# Mutations in a minibinder against a bacterial HD domain-containing protein

Target, a bacterial HD domain-containing protein: MEYSVSRLISEMIRYNAGDPRRIHHALKVYAFSKAIGGEERLSPAQRKILEAAAVLHDIGIHESERKYGSSAGRYQELEGPPAARELLKPFDLPTEFTDRVCYLIGHHHTYDGIDGIDYQILVEADFLVNLYEDGCTREAARSALERVFKTETGKGYLKSMFFSE

Starting 82-residue minibinder: MTREERKARYRRLAREYYEEALRTGEIRLLVKAIVLAAAAALDIEDIDDSEFDEMVEDYMYFYGPIMTADEIEEAGRKQLNR

Folding the sequences together gives this model.
């Protein structure tokens, strides 16, 4: 099957049928990842990996609920990579692409040991969405700004969303 | 239960969790207060016990590594005052 991010989004929506909250979350993380990745001038290859990882980063939720009775983040990171690999399989993508996408998905809540700008941007995008969706106070946003965010674009978005005026 | 009654209930429970957290020092109770106060502010519909436990666990997992106990307490106090 020919790969495109729009086809991947369609597959993610199908996989998350009946769970519009997860679908909306994934699309927001994708949009922030795409924007930050573009402004930080990631290569086309880097952006392709980052965008796929963003679309699929929570793909492990349903298996986590089925297997463990919980959608807690650690279970999602365990179940995410296998689910993503199965969902990507029909596109017949290079192994290097799929391996990196799965790596990002399996580690997106691990903030020490970030090994690349793609990983860093995914973490930042996920925070931008979660801070809003969780109704967090400025204290949580300030802690993320000080301890997690590194890209100038991501910091700018965080400041505009949570500290403007 | 009406929308306003639900929000008021969440705020009352959040304040109770916060007060107990101050007495016991238990961080999980602070997180329970934050989650419920945020749910009231966001006008989230009824949350069953399982959903609530997961929301608390996710808050701890996602924000816990980047906030100190004092920062979580301050966040709880400010969330209750929103």
């Amino acid at each position: 099957m020919e790969y495109s991010v729009s086809r991947l989004i369609s597959e993610m929506i199908r996989y998350n049928a009946g769970d519009p909250r997860r679908i909306h979350h994934a699309l927001k993380v994708y949009a922030f990842s795409k924007a930050i990745g573009g402004e930080e001038r990631l290569s086309p290859a880097q952006r392709k990996i980052l965008e796929a990882a963003a679309v699929l980063h929570d793909i492990g939720i349903h298996e986590s609920e089925r297997k463990y009775g919980s959608s807690a983040g650690r279970y999602q990171e365990l179940e995410g990579p296998p689910a993503a690999r199965e969902l990507l399989k029909p596109f017949d993508l290079p192994t290097e692409f799929t391996d990196r996408v799965c790596y990002l998905i399996g580690h997106h809540h691990t903030y020490d040991g970030i090994d690349g700008i793609d990983y860093q941007i995914l973490v930042e995008a996920d925070f931008l969405v979660n801070l809003y969706e969780d109704g967090c106070t400025r204290e949580a946003a300030r802690s993320a700004l000080e301890r997690v965010f590194k890209t100038e674009t991501g910091k700018g978005y965080l400041k505009s969303m949570f500290f403007s005026e | 239960m009406t929308r306003e009654e639900r929000k008021a209930r969440y705020r009352r429970l959040a304040r109770e969790y916060y007060e107990e957290a101050l007495r016991t020092g238990e961080i999980r109770l602070l997180v329970k207060a934050i989650v419920l106060a945020a749910a009231a502010a966001l006008d989230i519909e009824d949350i069953d016990d399982s959903e609530f436990d997961e929301m608390v666990e996710d808050y701890m997992y996602f924000y816990g590594p980047i906030m100190t106990a004092d920062e979580i307490e301050e966040a709880g106090r400010k969330q209750l005052n929103r």

The site included a largely hydrophobic target patch around Tyr111, Phe127 and Val148, a more polar stretch from Asp134 to Glu139, and a flank around Gly73 and His109. The binder met it mainly with helices 3 and 4 and the loop between them. All structures and outcomes described here were computed, by predicting each complex and assessing its interface, and none was measured.

## Glu74 to Tyr

Binder Glu74, in helix 4, rested against the similarly charged target Glu139. Replacing it with Tyr was predicted to diminish binding relative to the starting design. The variant could not be placed reliably on the target, so its contacts offered no explanation.

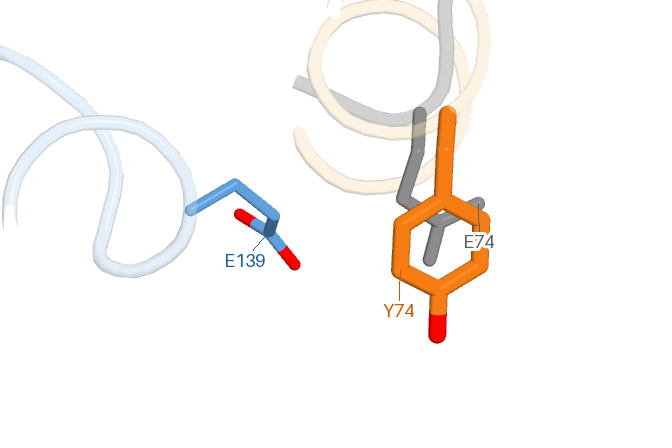
Binder Glu74 to Tyr beside target Glu139, with the old side chain in gray, the new one in orange and the target in blue. The close-ups each come from a single predicted structure, whose polar contacts are dashed; the text follows the consensus of the predictions, so the two can differ.

## Tyr63 to Lys

In binder helix 3, Tyr63 lay against target Phe127, Leu131, Asp134 and Cys136, and hydrogen-bonded to Asp134 and the backbone of Asn130 and Leu131. The Lys variant scored below the starting design. Its binding position was uncertain, but a flexible, charged chain probably could not replace a ring that supplied both packing and hydrogen bonds.

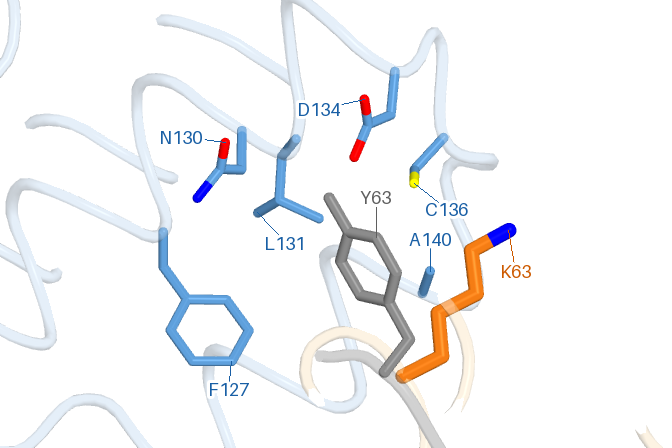
Binder Tyr63 to Lys, with target Phe127, Asn130, Leu131, Asp134 and Cys136.

## Ile66 to Leu

Ile66, in the binder loop, nestled among target Tyr111, Phe127, Ser143, Ala144 and Val148, while its backbone hydrogen-bonded to Arg147. Predicted affinity was lower with Leu, and no dependable bound arrangement emerged. Since both residues are hydrophobic and equal in size, the patch may prefer the branching of Ile.

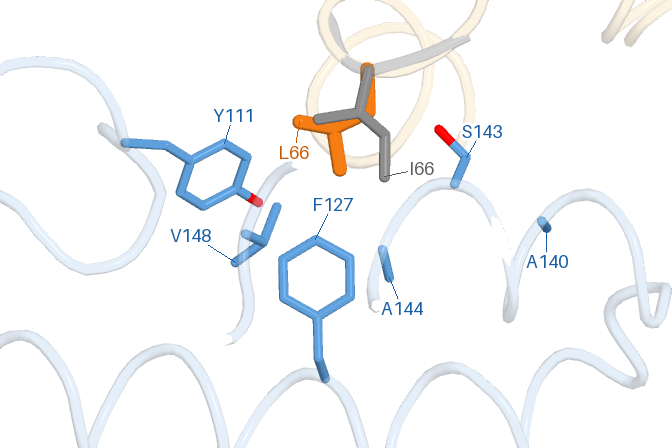
Binder Ile66 to Leu among target Tyr111, Phe127, Ser143, Ala144 and Val148.

## Lys78 to Glu

Lys78, in binder helix 4, touched target Glu139 and formed a salt bridge with it. Mutation to Glu was predicted to boost binding greatly and was carried forward.

Despite the like charge nearby, Glu78 settled against target Thr137 and hydrogen-bonded to it and to the backbone of Glu139. Elsewhere, binder Glu71 and Ala75 gained contact with target Glu139, while hydrogen bonds to target Gly73 and Tyr111 were lost. The likely benefit was a hydrogen-bond acceptor at the start of a target helix, where backbone NH groups are exposed. A Lys side chain cannot fill that role.

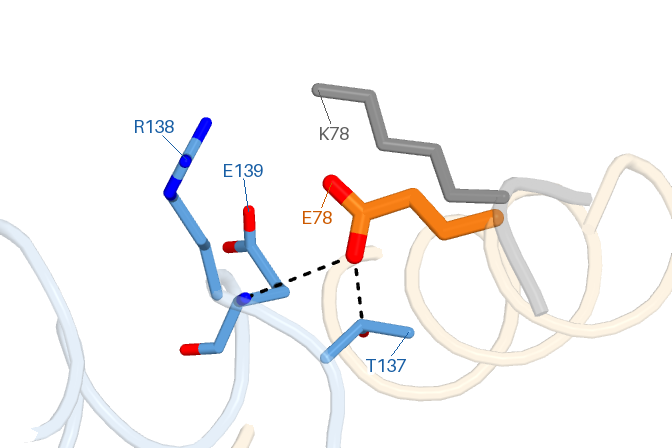
Binder Lys78 to Glu, with target Thr137, Arg138 and Glu139.

## Ala38 to His

Binder Ala38, in helix 2, only grazed target Asp134 and Gly135. With His there, the variant scored far below the best design so far. The complex could not be modelled with confidence, though the ring may have been too bulky to sit beside this target loop.

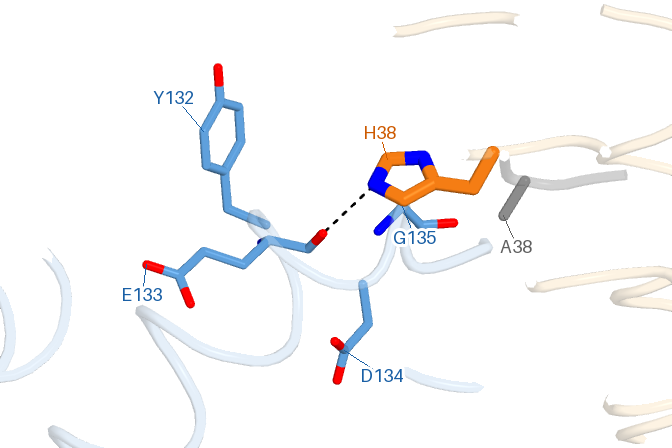
Binder Ala38 to His near target Tyr132, Glu133, Asp134 and Gly135.

## Phe62 to Arg

Phe62, in binder helix 3, contacted target His109, Asp126, Phe127 and Asn130. Predicted binding was stronger with Arg, which joined Glu78 in the best design so far. Arg62 retained the packing against target Asn130, formed a salt bridge with Asp134 and hydrogen-bonded through its backbone to Tyr111. These polar interactions apparently outweighed the lost aromatic contacts.

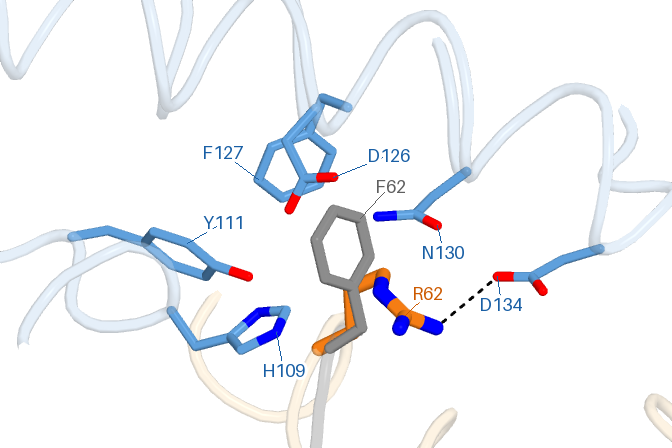
Binder Phe62 to Arg, with target His109, Tyr111, Asp126, Phe127, Asn130 and Asp134.

## Gln79 to Met

Binder Gln79, in helix 4, hydrogen-bonded to the backbone of target Gly135 and leaned on Thr137. The change to Met was predicted to be damaging. Met touched both target residues but made no hydrogen bond, and binder Tyr63 lost its bond to the backbone of target Asn130. New contacts elsewhere seemingly did not compensate.

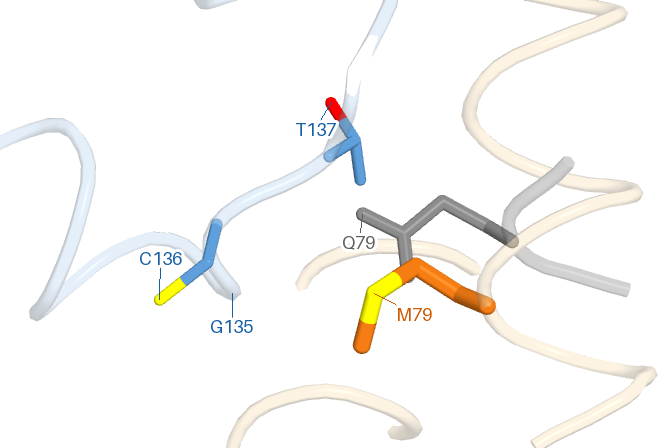
Binder Gln79 to Met beside target Gly135, Cys136 and Thr137.

## Arg62 to Trp

Binder Arg62 paired with target Asp134 and also engaged Asn130 and Tyr111. When it became Trp, predicted affinity was much lower, and Arg was retained. The ring spread over target His109, Tyr111, Asp126, Phe127 and Asn130, but the salt bridge and backbone hydrogen bond disappeared. Together with the Phe comparison, this suggested that polar pairing mattered more here than broad packing.

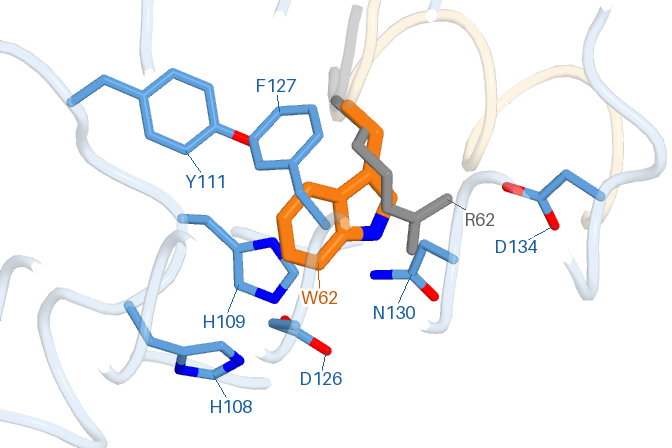
Binder Arg62 to Trp, with target His109, Tyr111, Asp126, Phe127, Asn130 and Asp134.

## Asp58 to Arg

In the best design so far, binder Asp58 in helix 3 made only marginal contact with target Ser71, Ala72 and Gly73. Arg was predicted to be advantageous and was kept alongside Arg62 and Glu78. It merely brushed target Ser71, so direct contacts did not explain the gain. Reducing the binder's negative charge near a site with several acidic residues may have helped.

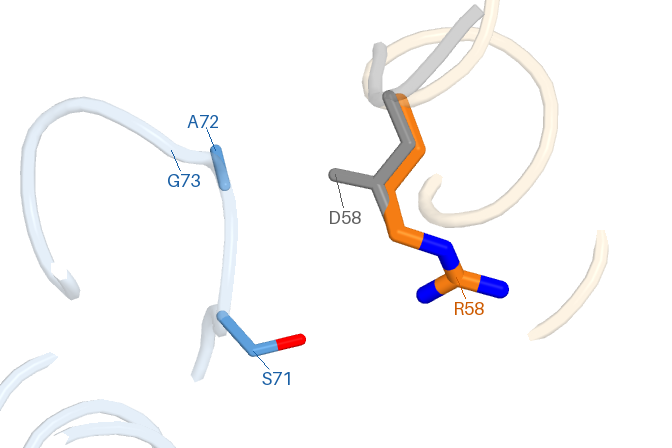
Binder Asp58 to Arg near target Ser71, Ala72 and Gly73.

## Met67 to Phe

Met67, in the binder loop, sat against target Glu139 and Ala140. Predicted binding was far weaker with Phe. The ring contacted target Ala140 and Ser143, while binder Ile66 lost its contacts with Ser143 and Ala144, and binder Ala38 parted from target Gly135. The rigid ring probably disturbed the fit of its loop neighbor.

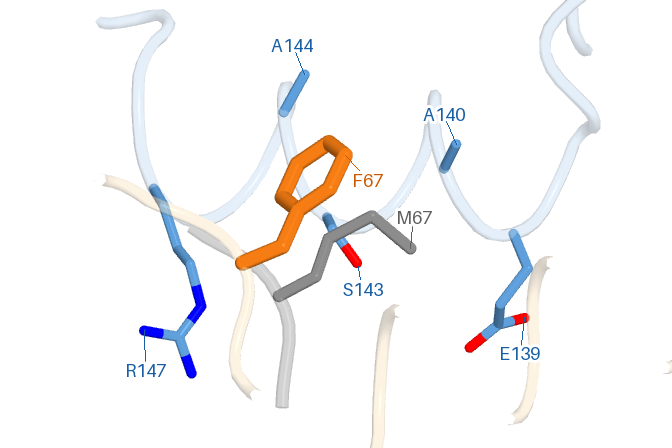
Binder Met67 to Phe, with target Glu139, Ala140, Ser143 and Ala144.

## Glu74 to Ile

Binder Glu74 still lay against target Glu139. Mutation to Ile was predicted to be tolerated, with essentially no change, and was not adopted. Ile kept that contact, although binder Ile66 lost touch with target Ser143. The acid therefore seemed dispensable, but the Tyr result in an earlier background cautioned that not every replacement fits.

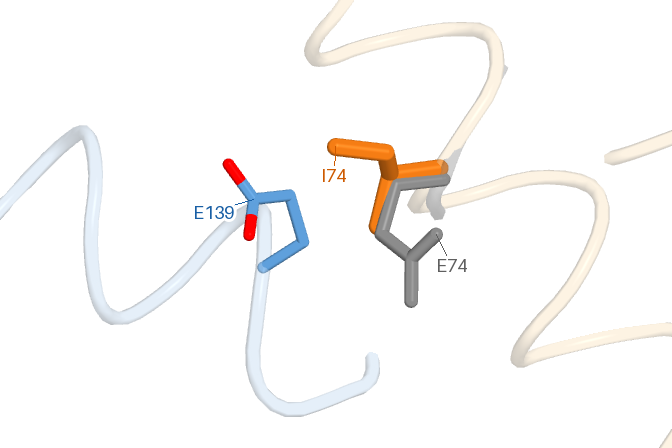
Binder Glu74 to Ile beside target Glu139.

## Tyr61 to Lys

Tyr61, in binder helix 3, covered target Gly73, Arg74 and His109 and hydrogen-bonded to Glu77. Substituting Lys was predicted to diminish binding. Lys reached only target His109 and formed no salt bridge with Glu77, which suggested that a positive charge could not stand in for the ring and its hydroxyl.

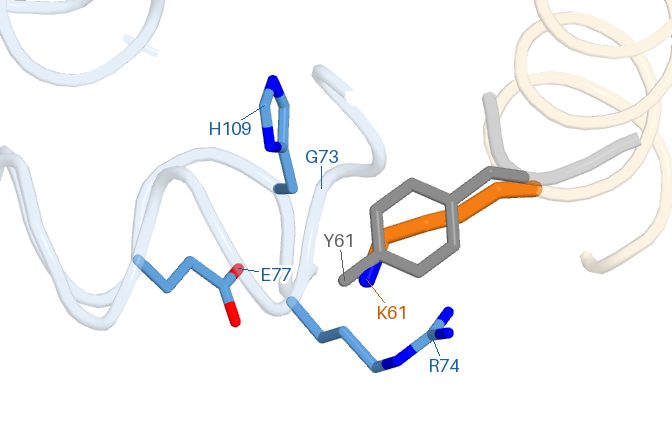
Binder Tyr61 to Lys, with target Gly73, Arg74, Glu77 and His109.

## Ala38 to Glu

By this stage, binder Ala38 rested directly on target Gly135. The Glu variant scored far below the best design so far. Glu kept that contact, but binder Tyr63 lost its packing against target Asp134, and binder Glu78 lost a hydrogen bond to the backbone of target Arg138. As His had also fared badly, size was a likelier common cause than charge.

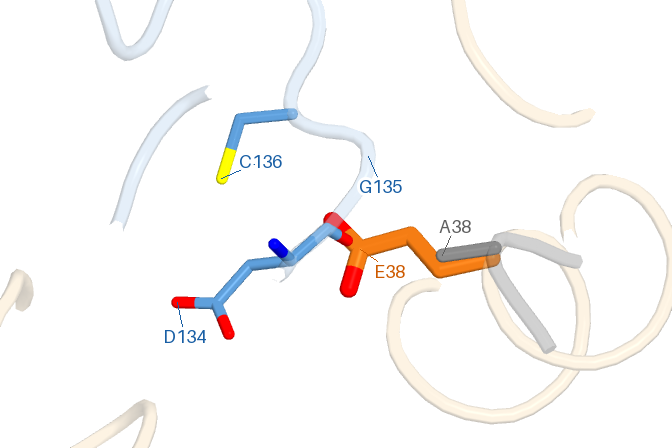
Binder Ala38 to Glu beside target Asp134, Gly135 and Cys136.

## Tyr61 to Arg

Binder Tyr61, still engaging target Gly73, Arg74, Glu77 and His109, was changed to Arg. Predicted affinity was lower. Arg exchanged all those partners for target Ala72. As with Lys, a long cationic chain appeared to fit this flank less well than Tyr.

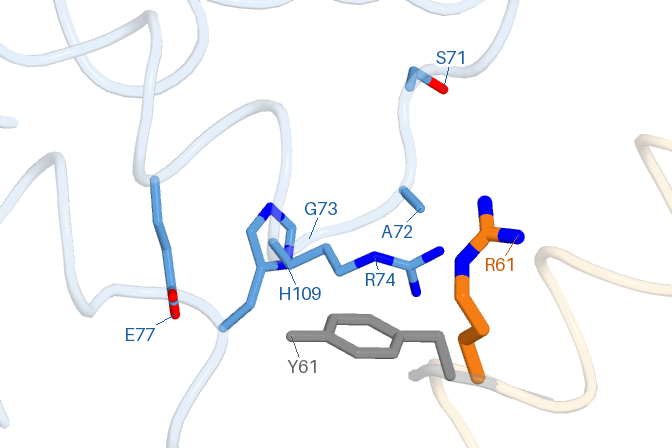
Binder Tyr61 to Arg, with target Ala72, Gly73, Arg74, Glu77 and His109.

## Glu78 to Gln

Binder Glu78 touched target Thr137 and Glu139, with hydrogen bonds to Thr137 and the backbone of Arg138 and Glu139. The Gln variant scored about level with the best design so far, and Glu stayed. Gln preserved the bonds to target Thr137 and the Glu139 backbone, supporting the inference that accepting hydrogen bonds mattered more than carrying a negative charge.

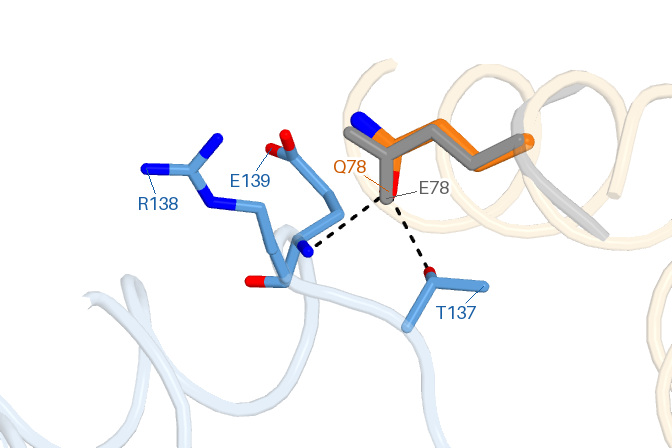
Binder Glu78 to Gln, with target Thr137, Arg138 and Glu139.

## The resulting design and the target's preferences

The best design overall combined Asp58 to Arg, Phe62 to Arg and Lys78 to Glu. Its predicted binding was far stronger than that of the starting design, and its interface was modelled with confidence.

Final sequence: MTREERKARYRRLAREYYEEALRTGEIRLLVKAIVLAAAAALDIEDIDDSEFDEMVERYMYRYGPIMTADEIEEAGREQLNR

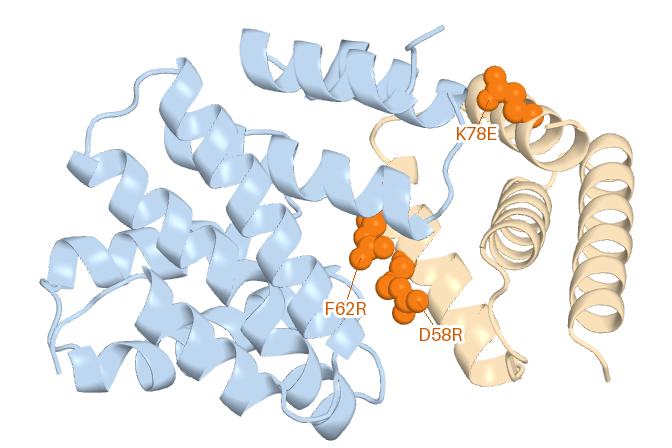
The final complex, with the target in pale blue, the binder in pale orange and the side chains that differ from the start as orange spheres.

The predictions favored an interface built on binder Tyr61, Tyr63, Ile66 and Met67. The tyrosines combined ring packing with hydrogen bonds to target Glu77 and Asp134, respectively. Ile66 fitted the hydrophobic patch, with flexible Met67 beside it.

Around this core, they favored specific polar partners: Arg at binder position 62 for target Asp134, an acceptor such as Glu or Gln at 78 for target Thr137 and the nearby backbone, and Gln at 79 for the backbone of target Gly135. Binder position 38 did best with small Ala, position 58 preferred Arg to Asp for unclear reasons, and position 74 accepted Glu or Ile.

The predictions argued against Lys or Arg at binder position 61, Lys at 63 or 78, Leu at 66, Met at 79, larger residues at 38, and the aromatic rings tried at 62, 67 and 74.